# Redesigning a nanobody interface on an SprT-like protein

The target is the SprT-like domain-containing protein from Capnocytophaga canimorsus.

Target sequence: MKDTFFIRLLNDVLKRDKLEKHLKKVIAYTFEQMEKYEVDYTLFFTKSRRYKGCCFGATKKIALVLTYGRSNFYYNLADVKNTILHEIAHAVVGVRYGHRKEWQDKAREMGVTWTKKYRR

Starting binder, a nanobody, with both chains numbered sequentially from their first residue: QVQLVESGGGSVQAGGSLRLSCAASGSSFNPVKMGWYRQAPGKQRELVAAITYGGTINYADFVKGRFTISRDNAKNTVYLQMNSLKPEDTAVYYCKARIVLLRIDLGPEDYWGQGTQVTVSS

A model of the two together, with the target as the first chain:
């Protein structure tokens, strides 16, 4: 099952000291930011080449992408942190707003950066 | 298995000081938040002070600058320096830690210490 695969992947990452330290920083950052912005979501890691993260409003989950093999996740901490805040902004304003003005205003307040142009 | 070990409670005269400590062990991750709650007989447990991993602090209004919370992230330990103690501060003081466990759906869970008695005589 997918859950067994990702549990094994996460354990393999945690056995590598350098990657373990980065993962611990990412997890601590995520839940400190969730506490700051008063959202009660869980975090899980997934595999994708098209997305860096996703916010699931109905189940109150945030997914972060962990690229299997060469994990970009660990070598770009600033990008991972920006992705976390991007998804927390969705949790704060509600996923129904997508990237419209409501999300953009909150994301900008939170210091999120993005290059894609979104309608206001 | 997460454990919270509290120390530093005891008896003191009004105006005195005590320093509480609470060490968390048995987790893969630093506690996201640690803090102190207190419960006097017949009353509900109430927040005293809390501090996040990043250093953000929240004090209950009744603290009024008399208590100082701090943490040592290398030791996963939280401290409560309690000065200018009053008889109304008499209570059992509980350490609380919000900790993320290693699993596929990561989320924080709350853990409590056994409590330490603080008694302030008039």
């Amino acid at each position: 099952m997918k859950d067994t695969f990702f549990i094994r992947l996460l354990n393999d990452v945690l056995k590598r000291d350098k990657l373990e330290k980065h993962l611990k920083k990412v997890i601590a950052y995520t839940f400190e930011q969730m506490e700051k912005y008063e959202v009660d979501y869980t975090l899980f890691f997934t595999k994708s080449r098209r997305y860096k993260g996703c916010c699931f409003g109905a189940t109150k989950k945030i997914a972060l992408v962990l690229t299997y093999g060469r994990s970009n996740f660990y070598y770009n901490l600033a990008d991972v942190k920006n992705t976390i805040l991007h998804e927390i902004a969705h949790a704060v304003v509600g996923v129904r707003y997508g990237h419209r003005k409501e999300w953009q205003d909150k994301a900008r307040e939170m210091g999120v950066t993005w290059t894609k142009k979104y309608r206001r | 298995q997460v454990q919270l070990v509290e120390s530093g409670g005891g008896s003191v005269q009004a105006g005195g000081s005590l320093r509480l400590s609470c060490a968390a062990s048995g987790s893969s991750f630093n506690p996201v938040k640690m803090g102190w709650y207190r419960q006097a007989p017949g009353k509900q447990r109430e927040l005293v002070a809390a501090i996040t991993y990043g250093g953000t602090i929240n004090y209950a209004d009744f603290v009024k600058g008399r208590f100082t919370i701090s943490r040592d992230n290398a030791k996963n330990t939280v401290y409560l320096q309690m000065n200018s103690l009053k008889p109304e501060d008499t209570a059992v003081y509980y350490c609380k830690a919000r900790i993320v466990l290693l699993r596929i759906d990561l989320g924080p869970e709350d853990y409590w210490g056994q409590g330490t008695q603080v008694t302030v005589s008039s």

Every structure and outcome below is a computer model's estimate of the interface, not a laboratory result.

1. Round 1 makes the swap Tyr53Arg, in the binder's CDR2. With it, the binder is predicted to bind the target less readily. Tyr53 rests on the target's Ala28. Arg53 keeps that contact and adds a salt bridge to the target's Glu32, but binder Lys33 loses its packing on Glu35, and binder Thr52 loses its hydrogen bond to Glu32. The new charge pair may simply compete for an acidic patch the binder already uses. Tyr53 stays.

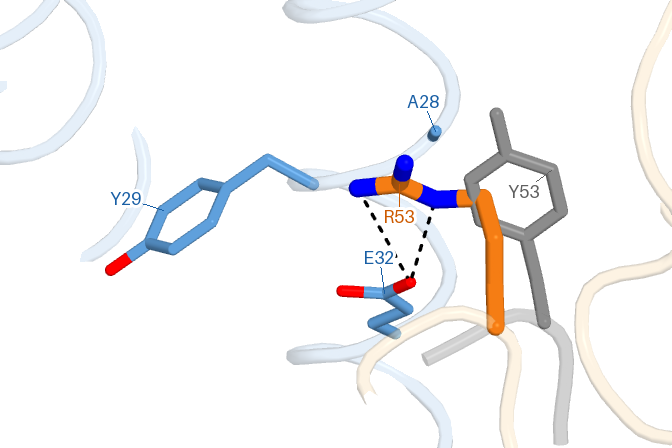
Tyr53Arg near target residues Ala28, Tyr29 and Glu32, with the old side chain gray, the new one orange and the target's residues blue. Here and below, any dashes link polar atoms that lie close in one sampled model; the discussion ignores those that don't recur across predictions.

2. Round 2 makes the swap Leu106Gln, in CDR3. The interface with the target is likely far worse than that of the working design. Leu106 sits among the target's Ile27, Phe31, Leu43 and Phe45, and its backbone hydrogen-bonds with the backbone of Leu43. For Gln106 the model offers no placement it trusts, so there are no new contacts to read. A likely reason is polarity: glutamine's amide is poorly suited to such nonpolar surroundings. Leu106 stays.

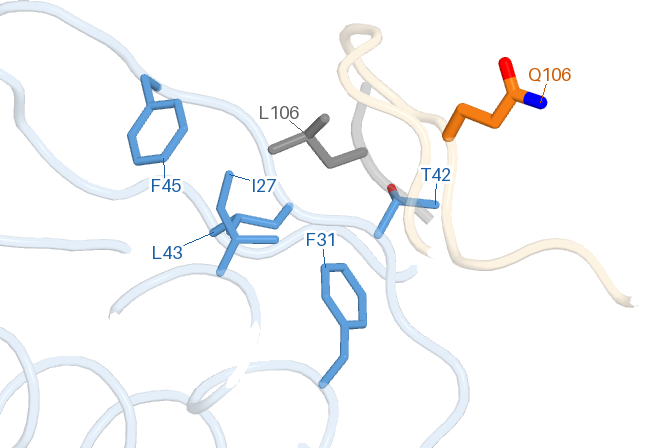
Leu106Gln, laid onto the earlier design's pose, near target residues Ile27, Phe31, Thr42, Leu43 and Phe45.

3. Round 3 makes two swaps in CDR3, Val100Met and Pro108Ile. Together they are predicted to weaken binding to the target greatly. In the working design Val100 packs against the target's Ile27 and Phe31, and Pro108 also leans on Phe31. Neither replacement is placed with confidence. All four side chains are largely nonpolar, so polarity offers no explanation, and the pair does not show which swap does the harm. Both original residues stay.

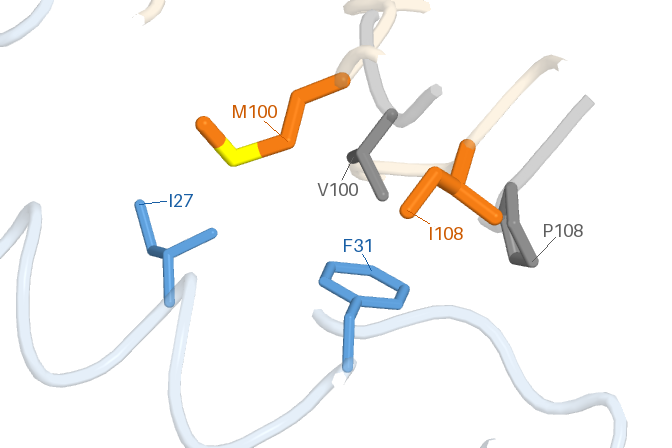
Val100Met and Pro108Ile near target residues Ile27 and Phe31.

4. Round 4 makes the swaps Tyr53His, in CDR2, and Arg98His, in CDR3. The result is a much worse binder, by prediction. Tyr53 covers the target's Ala28, while Arg98 forms a salt bridge with the target's Glu35. Neither histidine has a reliable modelled position. Histidine is often uncharged near neutral pH, so a weakened pairing with Glu35 may contribute, though the two swaps cannot be separated. The working design is still the starting one.

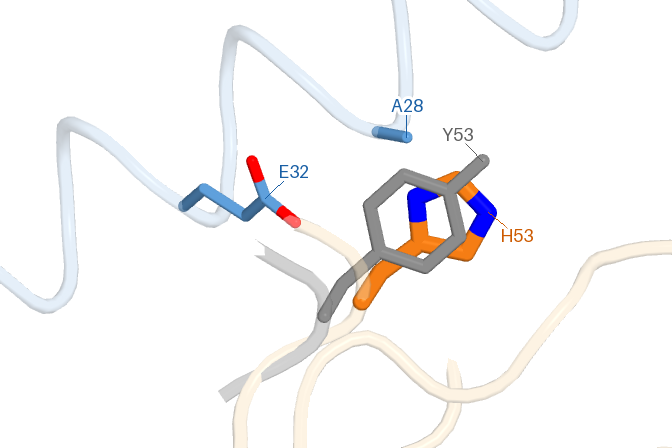
Tyr53His near target residues Ala28 and Glu32.

5. Round 5 makes the swaps Thr56Phe, in CDR2, and Ile104Trp, in CDR3. Probably, they leave the binder holding the target more tightly. Residue 56 has no lasting contact with the target either before or after. At 104, isoleucine touches the target's Asp3, whereas tryptophan packs on Phe6, Phe44 and Lys61. Tryptophan's larger aromatic surface may help, but the swaps arrive together and the gain cannot be assigned to either. Phe56 and Trp104 both enter the working design.

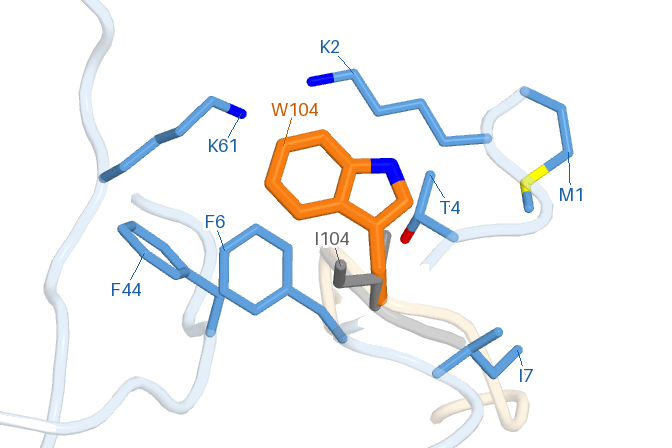
Ile104Trp near target residues Met1, Lys2, Thr4, Phe6, Ile7, Phe44 and Lys61.

6. Round 6 makes two CDR3 swaps, Leu102Met and Pro108Leu. With both in place, the binder is predicted to bind the target far less readily. Leu102 packs on the target's Ile7, Leu10 and Leu14; Met102 keeps only Leu10. Leu108 still packs on Phe31, as Pro108 does. Elsewhere, binder Trp104 loses Phe6 and Lys61, while the backbone of binder Ser28 gains a hydrogen bond to Lys24. The lost nonpolar contacts probably matter, but the blame cannot be divided. Leu102 and Pro108 stay.

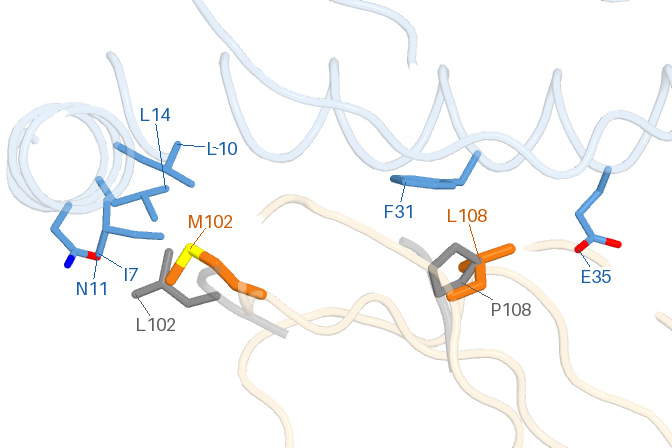
Leu102Met and Pro108Leu near target residues Ile7, Leu10, Asn11, Leu14, Phe31 and Glu35.

7. Round 7 makes the swaps Thr52Ile, in CDR2, and Arg103Phe, in CDR3. The interface is likely far worse than that of the working design. Thr52 packs on the target's Glu32; Ile52 reaches Phe31, Glu32 and Glu35. Residue 103 makes only marginal contact either way. The binder also settles differently: Tyr53 leaves Ala28, and binder Asp105 loses its salt bridge with the target's Lys61. Losing that charge pair is a plausible cost, but neither swap can be singled out here. Neither is kept.

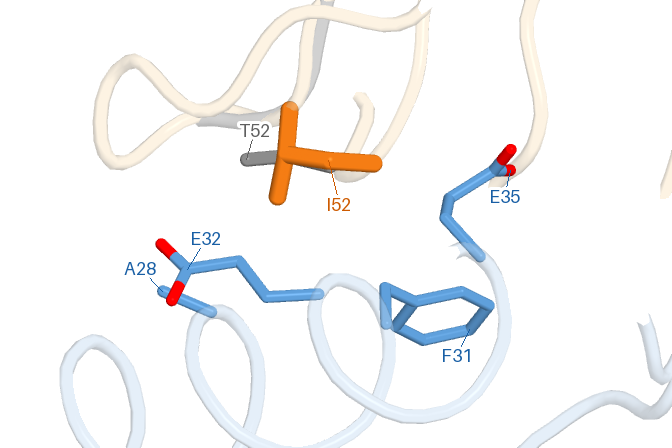
Thr52Ile, with the old binder laid onto the new pose, near target residues Ala28, Phe31, Glu32 and Glu35.

8. Round 8 makes the swap Asn30Tyr, in CDR1. It is predicted to weaken binding to the target. Asn30 only grazes the target's Lys24, while Tyr30 packs on Lys24 and Ile27, and binder Tyr53 gains Lys24 too. In exchange, binder Phe29 gives up Leu14 and Ile27, and Trp104 gives up Lys61. The bulky newcomer may be displacing contacts its neighbors already make. Asn30 stays for now.

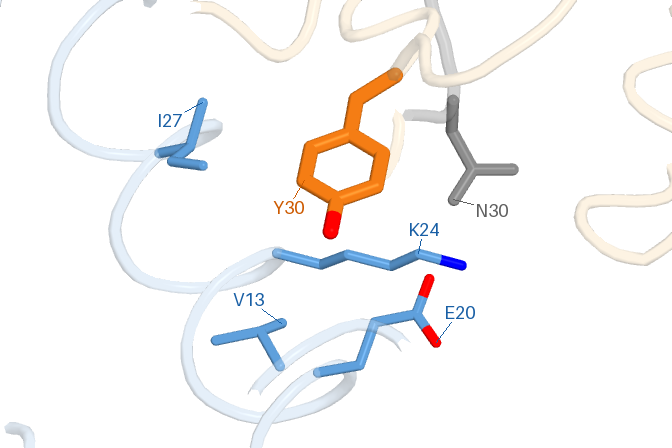
Asn30Tyr near target residues Val13, Glu20, Lys24 and Ile27.

9. Round 9 makes the swap Thr52Ile on its own. The result is a worse binder, by prediction. Ile52 again touches Phe31, Glu32 and Glu35 of the target, and binder Phe56 now packs on both glutamates. The pose moves, however, and Phe29 loses Ile27 while Trp104 loses Phe6 and Lys61. A nonpolar side chain is probably a poor partner for two acidic ones. Since the loss is smaller than in round 7, Arg103Phe probably added harm there. Thr52 stays.

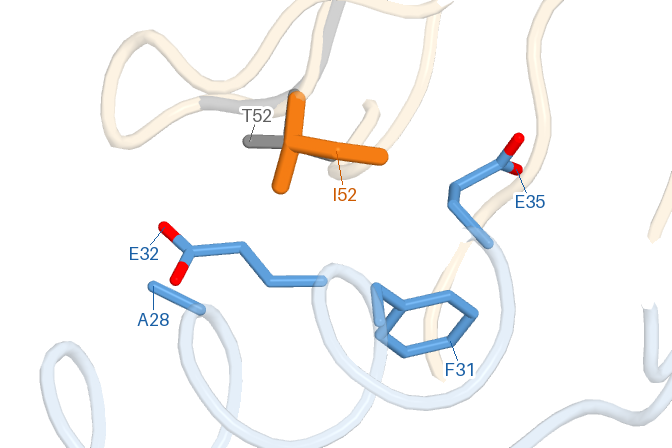
Thr52Ile alone, with the old binder laid onto the new pose, near target residues Ala28, Phe31, Glu32 and Glu35.

10. Round 10 makes the swap Asn30Leu, in CDR1. Probably, it leaves the binder holding the target more tightly. Leu30 packs on the target's Lys24, Ile27 and Ala28, and Tyr53 gains Lys24. Phe29 loses Leu14 and Ile27, as it does with Tyr30, and binder Leu102 loses Leu10. Leucine's compact, nonpolar side chain may suit Ile27 and Ala28, though the contacts do not fully explain why it fares better than tyrosine. Leu30 joins Phe56 and Trp104 in the working design.

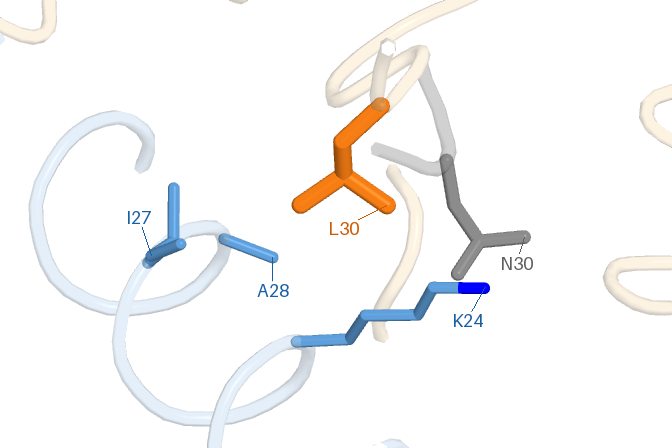
Asn30Leu, with the old binder laid onto the new pose, near target residues Lys24, Ile27 and Ala28.

11. Round 11 makes the swaps Leu30Asp, in CDR1, and Trp104Ile, in CDR3. With both, the binder is predicted to bind the target far less readily. Asp30 has no lasting contact with the target, so Leu30's packing on Lys24, Ile27 and Ala28 disappears. Trp104 packs on the target's Met1, Lys2 and Phe6; Ile104 touches Asp3 instead. Tyr53 also loses Lys24 and Lys25. A charged side chain probably suits the nonpolar part of this site badly, but the pair leaves the cause open. Leu30 and Trp104 stay.

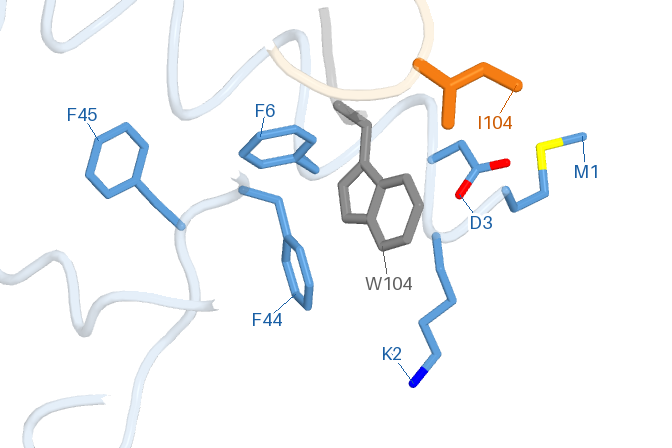
Trp104Ile near target residues Met1, Lys2, Asp3, Phe6, Phe44 and Phe45.

12. Round 12 makes the swap Trp104Glu, in CDR3. The interface is likely about equal to that of the working design. Glu104 keeps contact with the target's Lys2 and Phe6 and gives up Met1. Its negative charge near Lys2 may offset the lost aromatic surface. With no predicted gain, Trp104 stays.

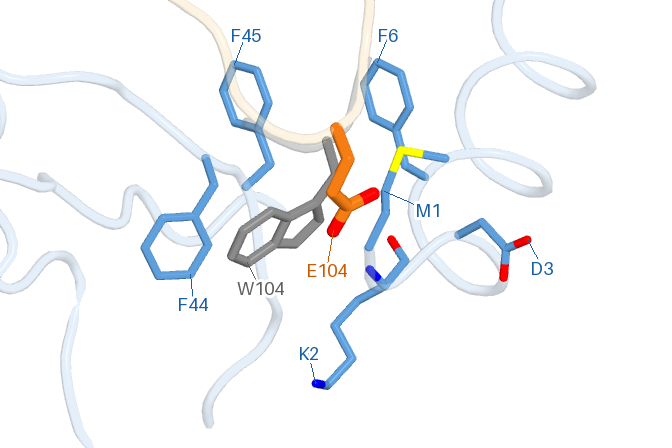
Trp104Glu near target residues Met1, Lys2, Asp3, Phe6, Phe44 and Phe45.

13. Round 13 makes the swap Leu106Val, in CDR3. It is predicted to weaken binding to the target greatly. Val106 keeps the backbone hydrogen bond with Leu43 and still packs on Phe31 and Leu43, but it no longer reaches Ile27 or Phe45. Valine is nonpolar too, so its smaller size is the likely problem. Leu106 stays.

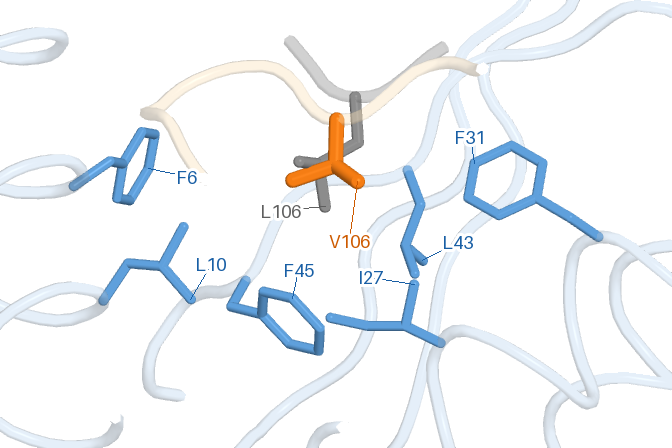
Leu106Val near target residues Phe6, Leu10, Ile27, Phe31, Leu43 and Phe45.

14. Round 14 makes the swap Leu106Gly. The result is a much worse binder, by prediction. Gly106 retains the backbone hydrogen bond with Leu43 and none of the side-chain packing. The pose moves, and Thr52 loses Glu32, even as Arg98 gains a salt bridge with the target's Asp40. Without a side chain, glycine probably leaves the nonpolar site unfilled. Leu106 stays.

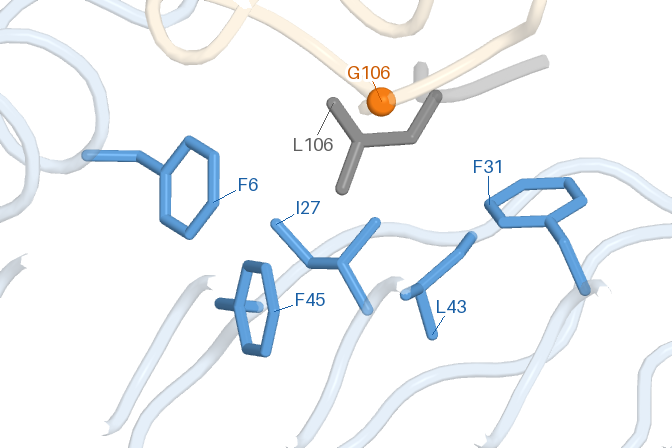
Leu106Gly near target residues Phe6, Ile27, Phe31, Leu43 and Phe45.

15. Round 15 makes the swaps Gly54Ala, in CDR2, and Trp104Ile, in CDR3. Probably, they leave the binder holding the target just as tightly. Residue 54 grazes the target's Glu32 before and after. Ile104 trades Met1, Lys2 and Phe6 for Ile7, another nonpolar contact, which may be enough. Because Trp104Ile is tolerated here, the large loss in round 11 points toward Leu30Asp, unless Gly54Ala is compensating. Gly54 and Trp104 stay.

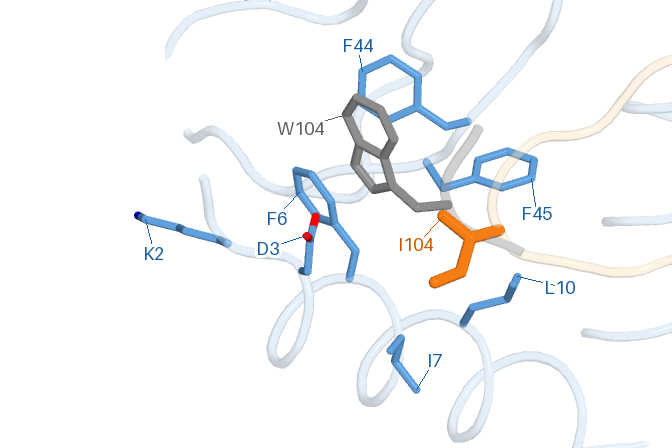
Trp104Ile near target residues Lys2, Asp3, Phe6, Ile7, Leu10, Phe44 and Phe45.

16. Round 16 makes the swaps Tyr53Asn, in CDR2, and Gly107Asn, in CDR3. With both, the binder is predicted to bind the target less readily. Tyr53 packs on the target's Lys24, Lys25 and Ala28; Asn53 keeps only Ala28, though its backbone gains a hydrogen bond to Glu32. Asn107 packs on Thr42, yet binder Asp105 loses its own hydrogen bond to Thr42. Asparagine's smaller side chain probably covers the lysines less well, but the share of each swap is unknown. Neither is kept.

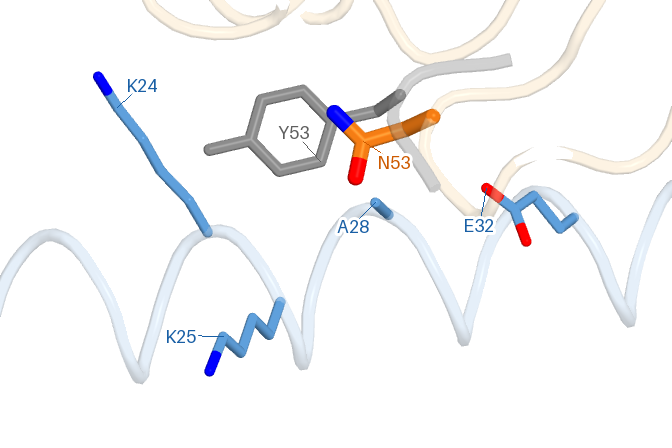
Tyr53Asn near target residues Lys24, Lys25, Ala28 and Glu32.

The best design overall is therefore the one from round 10, carrying Asn30Leu, Thr56Phe and Ile104Trp. It is predicted to bind far better than the starting nanobody, through an interface modelled with moderate confidence.

Final binder sequence: QVQLVESGGGSVQAGGSLRLSCAASGSSFLPVKMGWYRQAPGKQRELVAAITYGGFINYADFVKGRFTISRDNAKNTVYLQMNSLKPEDTAVYYCKARIVLLRWDLGPEDYWGQGTQVTVSS

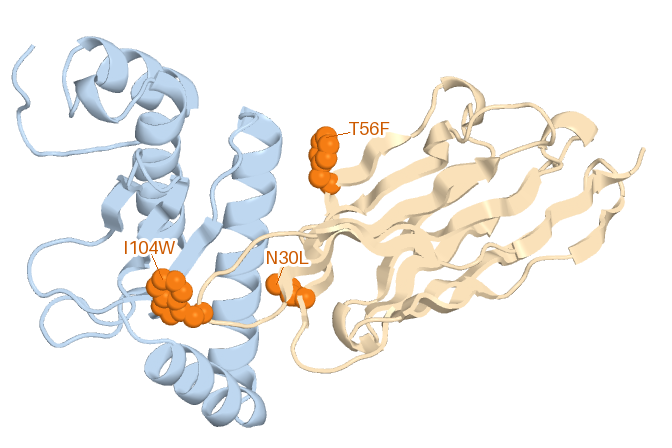
The whole final complex, with the target pale blue, the binder pale orange, and the side chains at 30, 56 and 104 that differ from the start shown as orange spheres.

What this target wants from a binder

The predictions most clearly favor leucine at binder position 106, set among the target's Ile27, Phe31, Leu43 and Phe45. Glutamine, valine and glycine there each cost a great deal, so the position seems to need both nonpolar character and leucine's size; the backbone hydrogen bond alone is not enough.

At position 30, leucine is favored over asparagine and tyrosine, and aspartate looks harmful, though it was only tried alongside another swap. At position 52, threonine beside Glu32 is preferred to isoleucine. Tyrosine looks best at 53: arginine alone is worse, and the histidine and asparagine variants, each tried in a pair, also lose.

Other lessons are looser. Val100, Leu102 and Pro108 supply nonpolar contacts, and every pair of swaps touching them fares far worse, but no single residue is isolated. Arg98 and Lys33 pair with the acidic Glu35, and Asp105 with Lys61; keeping these charges is sensible, though none was tested alone. Position 104 is forgiving in the later design, where tryptophan and glutamate come out about level, as does isoleucine alongside Gly54Ala. That leaves the source of round 5's gain uncertain, including any part played by Phe56.

The predictions therefore favor keeping the nonpolar core filled, matching charges around it, and avoiding polar or undersized side chains at its center. They also caution that an added contact, even a salt bridge, need not pay for those it displaces.